Engineer: The surface this binder covers is a run of short strands and loops at the start of the target sequence, from galactoside O-acetyltransferase.

Target: MKIGNNVIINSNCLMMARGGITIEDDAMLAANVQLLSNNHDEYDRQVLLCNKITIKKGVWIGAGATILPGVTVGEYAIVGAGAIVTKDVPDYAVVVGSPARVVKTLDKDKF

Starting minibinder, 72 residues: SARKVINEEVKREVLPGEKVKMVANDNVLTLTIGDRPESFDLTYVLVLQIIDEDDGVHRSVTLIMEGEEDSN

Predicted complex (target, then binder):
């Protein structure tokens, strides 16, 4: 793992880091967050596939959210509670749902 | 040579009214219960799992780490 400074990690989080996990400064993980950097091949299920997760600066991941392998969550983005994030999240985006979708963009001039 | 997997579980009691804080800095996770900090190096950690025990009294941190073996 590669974790920066002032990263808050709440109860019942699970981080599977065989594919790599980077968490940049000031990120906050709420309770029951799952960061899953490895998966299995669809056709040869004994084969482990690994893809790095990157949680950028100031990200807030809501309770019970899951980040799938290979995802980058952009700076100051918010992942809604219970979301399943299957694709990269833009900087300052708020994503919700399963699969997660952008529902608003925060004002970057307020950071 | 083979990579060695180390599984470490640390279980700590949380007394009534004590606050629990978990903050990571520069790859070090610090679990603070009341005024009592304890730190865990995350550099070689492959799996980190943090559990509130279902008794409401204990907090555990599970670390599965890649041990150093001769890999030549």
């Amino acid at each position: 793992m590669k974790i920066g400074n002032n990263v808050i990690i709440n109860s019942n989080c699970l981080m599977m880091a065989r594919g790599g996990i980077t968490i940049e400064d000031d990120a906050m993980l709420a309770a029951n967050v799952q960061l899953l950097s490895n998966n299995h091949d669809e056709y040869d299920r004994q084969v482990l596939l690994c893809n790095k997760i990157t949680i950028k600066k100031g990200v807030w991941i809501g309770a019970g959210a899951t980040i799938l392998p290979g995802v980058t969550v952009g700076e100051y983005a918010i992942v809604g509670a219970g979301a399943i994030v299957t694709k990269d999240v833009p900087d300052y985006a708020v994503v919700v749902g399963s699969p997660a979708r952008v529902v608003k963009t925060l004002d970057k001039d307020k950071f | 040579s083979a990579r060695k997997v180390i599984n470490e579980e640390v279980k700590r009691e949380v007394l009534p009214g004590e606050k629990v804080k978990m903050v990571a800095n520069d790859n070090v996770l610090t679990l603070t219960i009341g005024d009592r900090p304890e730190s865990f190096d995350l550099t070689y950690v492959l799996v980190l799992q943090i559990i509130d025990e279902d008794d409401g009294v204990h907090r555990s941190v599970t670390l599965i780490m890649e041990g150093e073996e001769d890999s030549n």

How do they meet?

Analyst: Largely through backbone hydrogen bonds, made by binder strands 2 and 5 and nearby loops. The structures and binding changes alike are computed predictions, not measurements. Each design is compared with the parent, the best one so far.

Engineer: Take M22L, T43S and D52Y. Binder M22 pairs backbones with target I9 and rests against I9 and N10, T43 pairs with target M1, and D52 hydrogen-bonds to target S11 and N12. Tighter or looser binding?

Analyst: Neither, really, in the prediction, so the parent stays. L22 and Y52 keep their backbone bonds, Y52 leans on target S11, and S43 only grazes target M1. The lost contacts appear dispensable here.

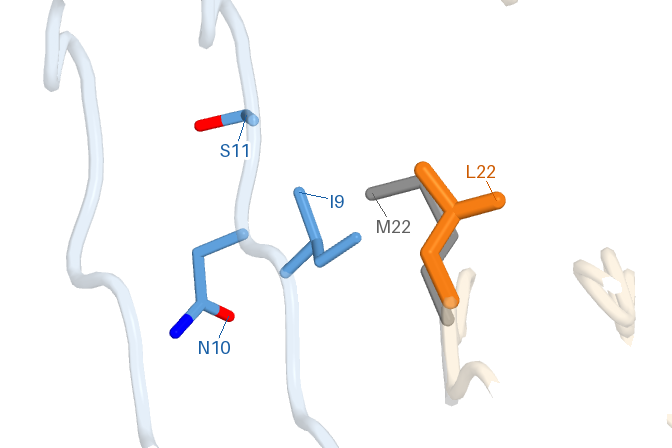
M22L beside target I9, N10 and S11, with the old side chain gray, the new one orange and target residues blue. Dashes in these pictures mark polar contacts in a single prediction; the discussion ignores those that don't recur across predictions.

Engineer: Next are M22V, A24L and L48M. Binder A24 pairs with the backbone of target N6 and V7, while L48 pairs with and lies against target M15. An improvement or a liability?

Analyst: A large predicted liability, with no reliable pose. Leucine at 24 may crowd the paired strands, though the other edits could contribute.

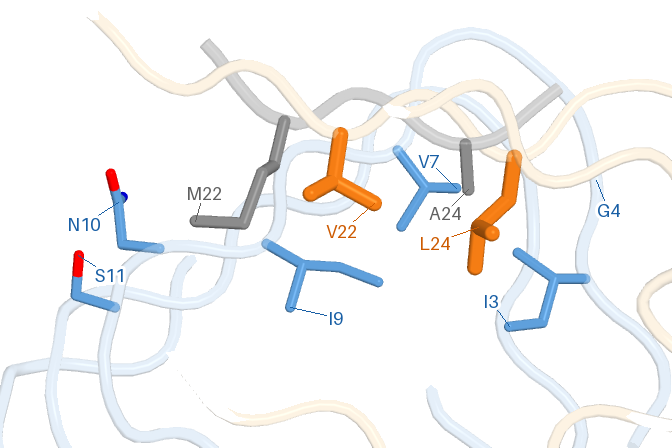
A24L and M22V laid onto the parent's pose, near target I3, V7, I9 and N10.

Engineer: Where does V23I with L46E and R59Q land? Binder V23 touches target N6, L46 pairs with target A17 and touches R18, and binder R59 hydrogen-bonds to target S11.

Analyst: On par in predicted binding, so the edits are not kept. I23 and E46 preserve the old contacts, though no salt bridge to target R18 appears. Q59 hardly reaches target S11, which binder I50 now touches. The arginine's bond seems optional.

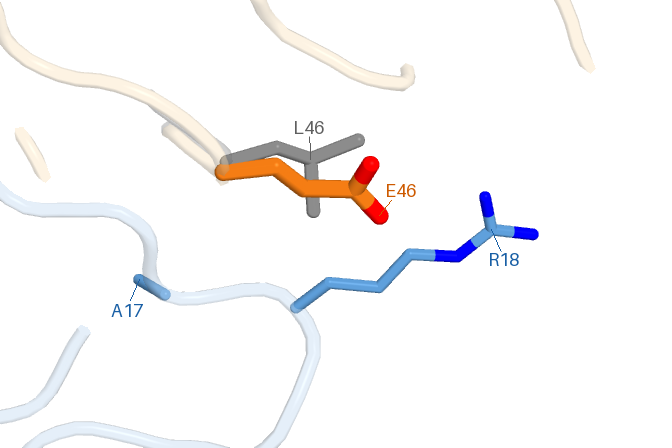
L46E beside target A17 and R18.

Engineer: Is it a worse binder after A24S, N27D and I51D? Binder N27 hydrogen-bonds to the backbone of target M1 and I3 and rests on K2. Binder I51 just brushes target N12.

Analyst: Yes, it is predicted to bind far worse, and its placement is uncertain. Aspartate lacks asparagine's hydrogen-bond donor, which may matter at 27, but no edit is isolated.

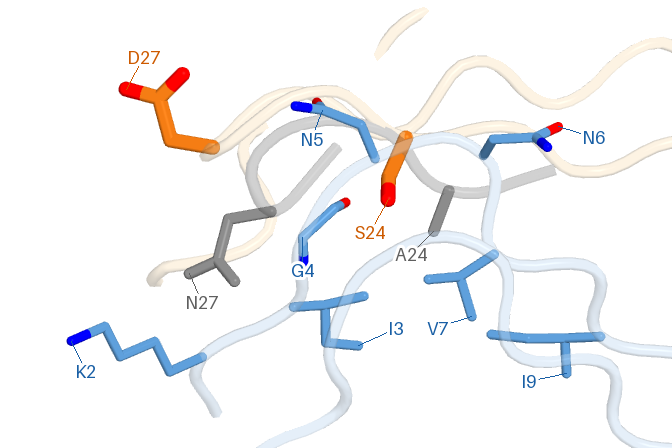
A24S and N27D overlaid on the parent's pose, with target K2, I3, N6 and V7.

Engineer: M22Y, A24Y and I50Y bring in three rings. Binder I50 sits against target I9 and pairs with N12 and C13. Is that deleterious?

Analyst: Yes, severely so in the model. No dependable complex emerges. The rings may be too bulky where the backbones must approach each other.

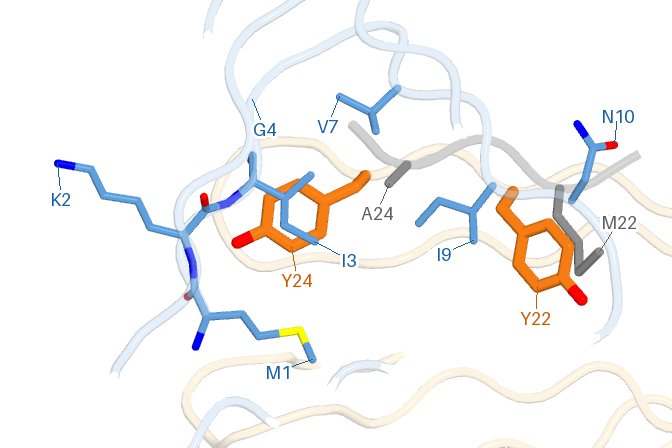
A24Y and M22Y placed on the parent's pose, near target I3, V7, I9 and N10.

Engineer: T43Q and I50L change the binder residues paired with target M1 and with N12 and C13, respectively. Likely to be harmful?

Analyst: Yes, very harmful by prediction, leaving no trustworthy pose. Isoleucine branches at its beta carbon and favors strands more than leucine does, which could matter at 50. T43Q also removes such a branch, although the design with T43S tolerates that.

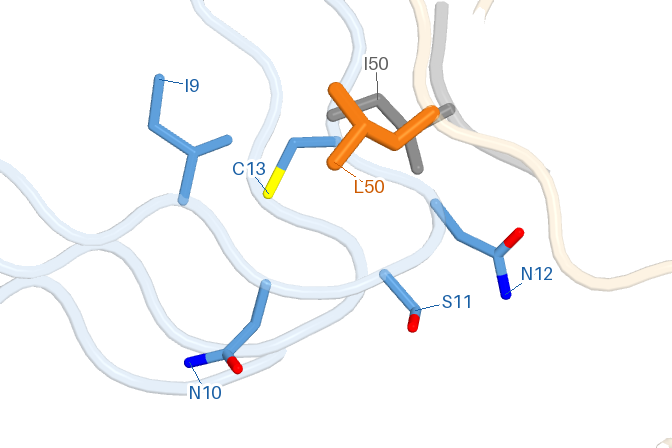
I50L among target I9, S11, N12 and C13.

Engineer: Now V23G, N25S and L42F. Binder V23 touches target N6, N25 hydrogen-bonds to that residue's backbone, and L42 rests on target M1. Tighter or looser?

Analyst: Much looser, as modelled, with no clear docking. Glycine may destabilize strand 2, serine may fall short of target N6, or the ring may crowd target M1.

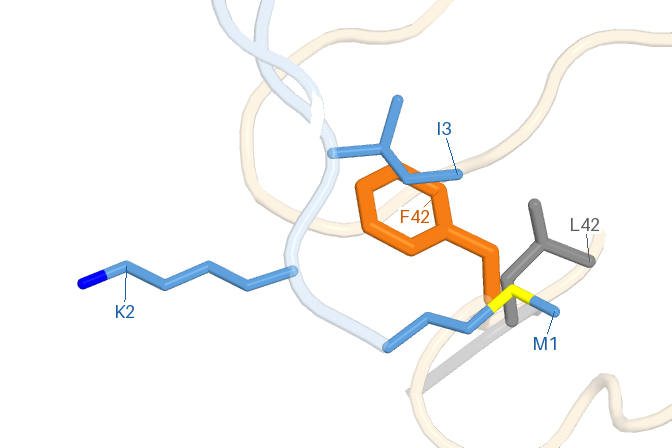
L42F superposed on the parent's pose, beside target M1, K2 and I3.

Engineer: N27L, L42Y and I51T alter two binder loop residues touching target M1 and a strand residue skimming target N12. Do they help or hinder?

Analyst: They are expected to hinder binding greatly. The pose is unresolved, but leucine cannot make the side-chain hydrogen bonds of N27, a plausible cost.

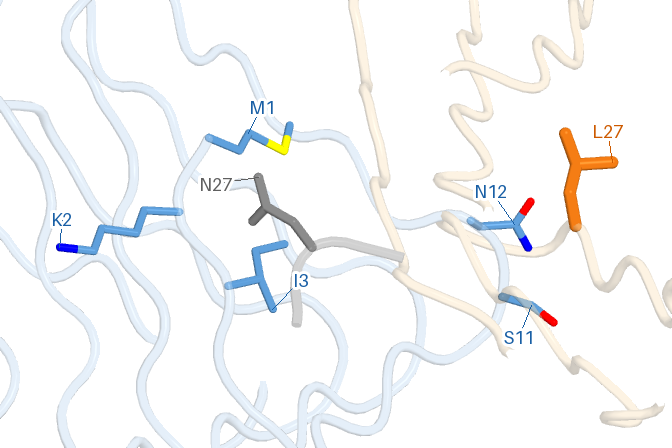
N27L laid onto the parent's pose, with target M1, K2 and I3.

Engineer: Where does K19E with M22Q land? Binder K19, in a loop, has no lasting target contact, and M22 lies against target I9 and N10.

Analyst: Above the parent in predicted binding, so both edits carry forward. Q22 keeps the pairing and adds hydrogen bonds to the backbone of target I9 and N10, while binder D52 loses its bond to target S11. The new amide may help, but so may the charge reversal at 19.

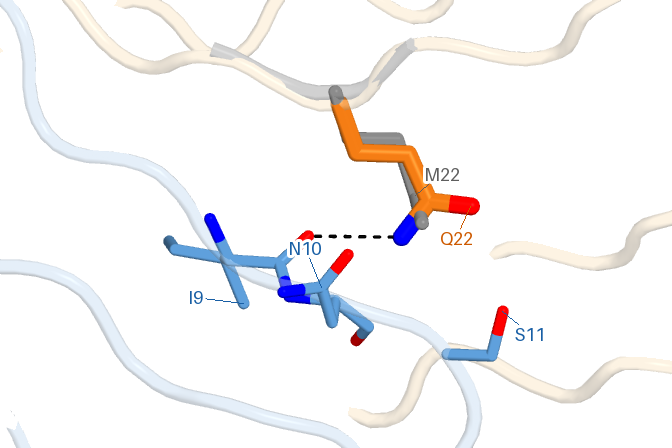
M22Q beside target I9, N10 and S11.

Engineer: Is this parent a worse binder after A24I, L42F and L46Y? Its A24 pairs with target N6 and V7, L42 touches target M1, and L46 meets target A17 and R18.

Analyst: Yes, far worse by prediction, without a credible pose. All three side chains grow, and crowding at 24 is again a possible cause.

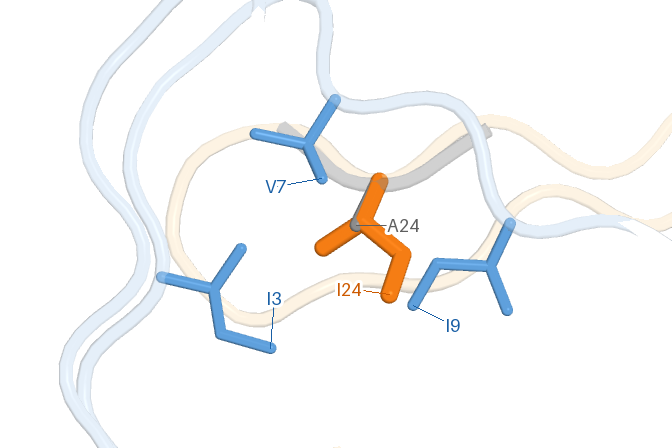
A24I near target I3, V7 and I9.

Engineer: Are V23Y and N25H deleterious? Both old residues contact target N6 from strand 2.

Analyst: Yes, predicted binding falls, and the arrangement is uncertain. Rings may fit poorly there, or histidine may miss the bond that asparagine makes.

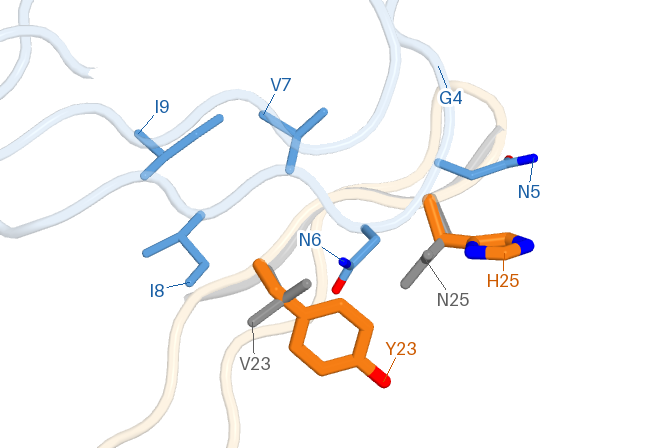
N25H and V23Y along target N5, N6, V7 and I8.

Engineer: Consider Q22M, V57D and M65L. Binder Q22 bonds to target I9 and N10, while V57 in a loop and M65 in strand 6 make no consistent target contact. Likely to be harmful?

Analyst: No, the prediction is a large benefit, and this becomes the parent. M22 keeps only its backbone pairing. Binder I50 and D52 settle against target S11, and D52 regains its hydrogen bond there, while R59 loses its own and I50 leaves target I9. Since Q22M merely restores the starting residue, the other edits may act through the fold or charge, but the contacts do not show how.

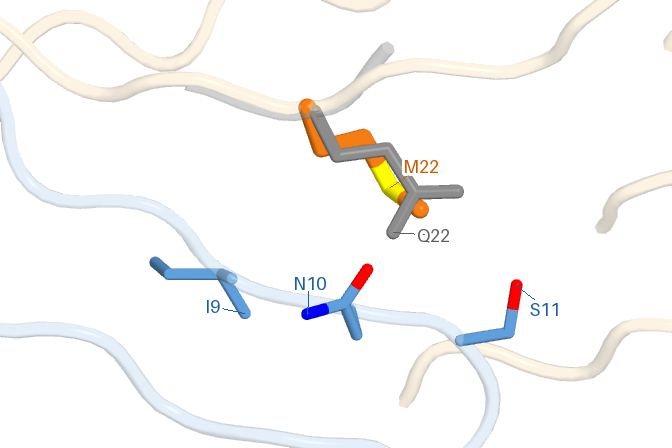
Q22M beside target I9, N10 and S11.

Engineer: L42A and L46S shorten the binder leucines lying on target M1 and R18. Tighter or looser?

Analyst: Looser, as computed. A42 scarcely reaches target M1, and S46 keeps its bond to target A17 but leaves R18. Binder L48 also stops packing against target M15. New contacts from binder M22, A24 and V47 to target I9, I3 and M16, respectively, apparently cannot replace that nonpolar cover.

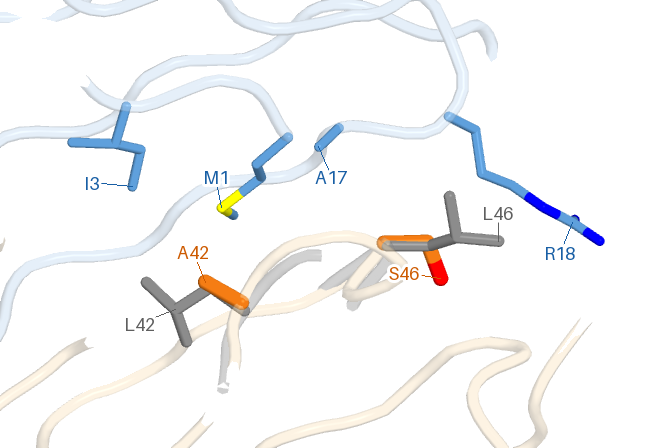
L46S and L42A with target M1, I3, A17 and R18.

Engineer: Do L48V and Q49I improve binding, or are they a liability? In strand 5, L48 touches target M15 and Q49 touches target L14.

Analyst: A predicted liability. Both contacts persist, and V48 also reaches target M1, so the contacts leave the decline unexplained.

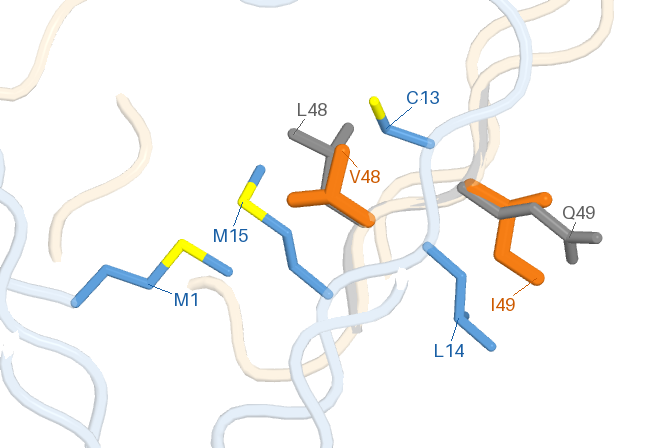
L48V and Q49I near target M1, L14 and M15.

Engineer: Where does M22L with N27I land? Binder M22 pairs with target I9, and N27 bonds to target M1 and I3.

Analyst: Far below the parent in the model, with no settled pose. M22L appears in an earlier neutral design, so suspicion falls on N27I. Like aspartate and leucine, isoleucine lacks the amide that seems to anchor this loop.

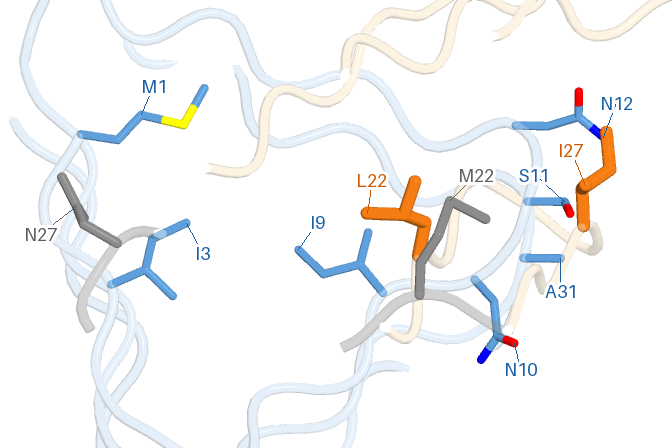
N27I and M22L overlaid on the parent's pose, near target M1, I3, I9 and N10.

Engineer: Is it a worse binder after V45R, V47A and I50V? Both binder valines only skim the target, around M1, while I50 touches target S11 and pairs with N12 and C13.

Analyst: Yes, it is expected to bind worse. V50 keeps those contacts, binder M22 touches target N10, and binder E66 gains a salt bridge with target R18. However, N27 loses its bond to target M1. That loss, or poorer internal packing from smaller side chains, may outweigh the gains.

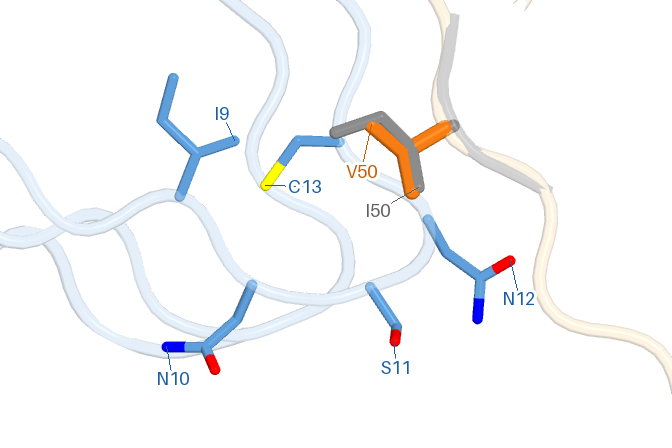
I50V among target I9, S11, N12 and C13.

Engineer: Are M22Y, L48T and I50Y deleterious? The old residues pair with the target backbone at I9, at M15, and at N12 and C13, respectively.

Analyst: Yes, strongly, according to the prediction. Yet the pairing survives, with Y22 against target I9, T48 against target M1 instead of M15, and Y50 against target I9, C13 and M15. Strain or buried hydroxyls might be responsible, but the contacts alone do not explain it.

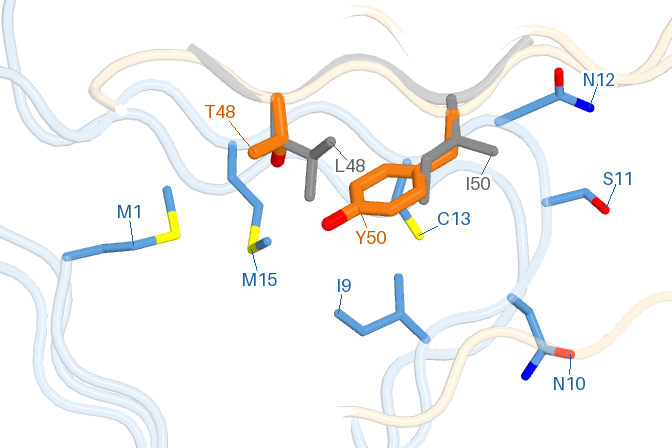
I50Y and L48T with target M1, I9, C13 and M15.

Engineer: Which design is best overall?

Analyst: The one carrying K19E, V57D and M65L, with M22 restored. It has a confidently modelled interface and is predicted to bind far better than the start.

Its sequence: SARKVINEEVKREVLPGEEVKMVANDNVLTLTIGDRPESFDLTYVLVLQIIDEDDGDHRSVTLILEGEEDSN

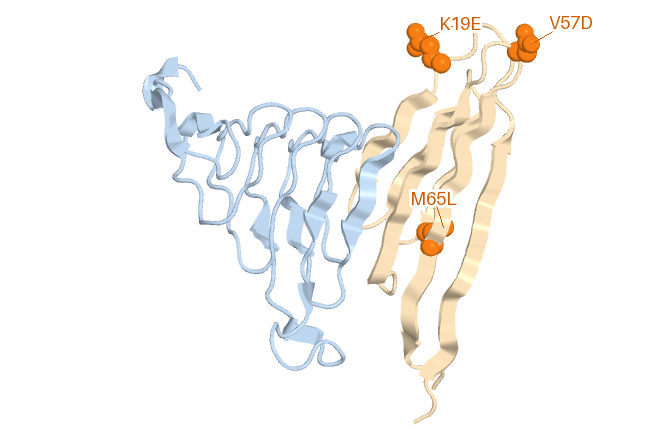
The whole final complex, target pale blue and binder pale orange, with side chains that differ from the start as orange spheres.

Engineer: What does this target want from a binder?

Analyst: The predictions favor backbone pairing on two fronts: binder 22, 24, 26 and 27 along target I3 to I9, and binder 46, 48 and 50 along target N12 to A17. On the binder, they favor a small alanine at 24, asparagine amides at 25 and especially 27, leucines at 42 and 48 against the target's methionines, and isoleucine at 50. Position 46 seems to need enough length to reach target R18, while 22 accepts methionine, leucine or glutamine. E19, D57 and L65 help as a set, despite making no steady target contact.

The predictions disfavor bulk at 24, losing the amide at 27, and aromatic rings at 22, 42 or 50. Because the edits come in groups, each single-position preference remains an inference.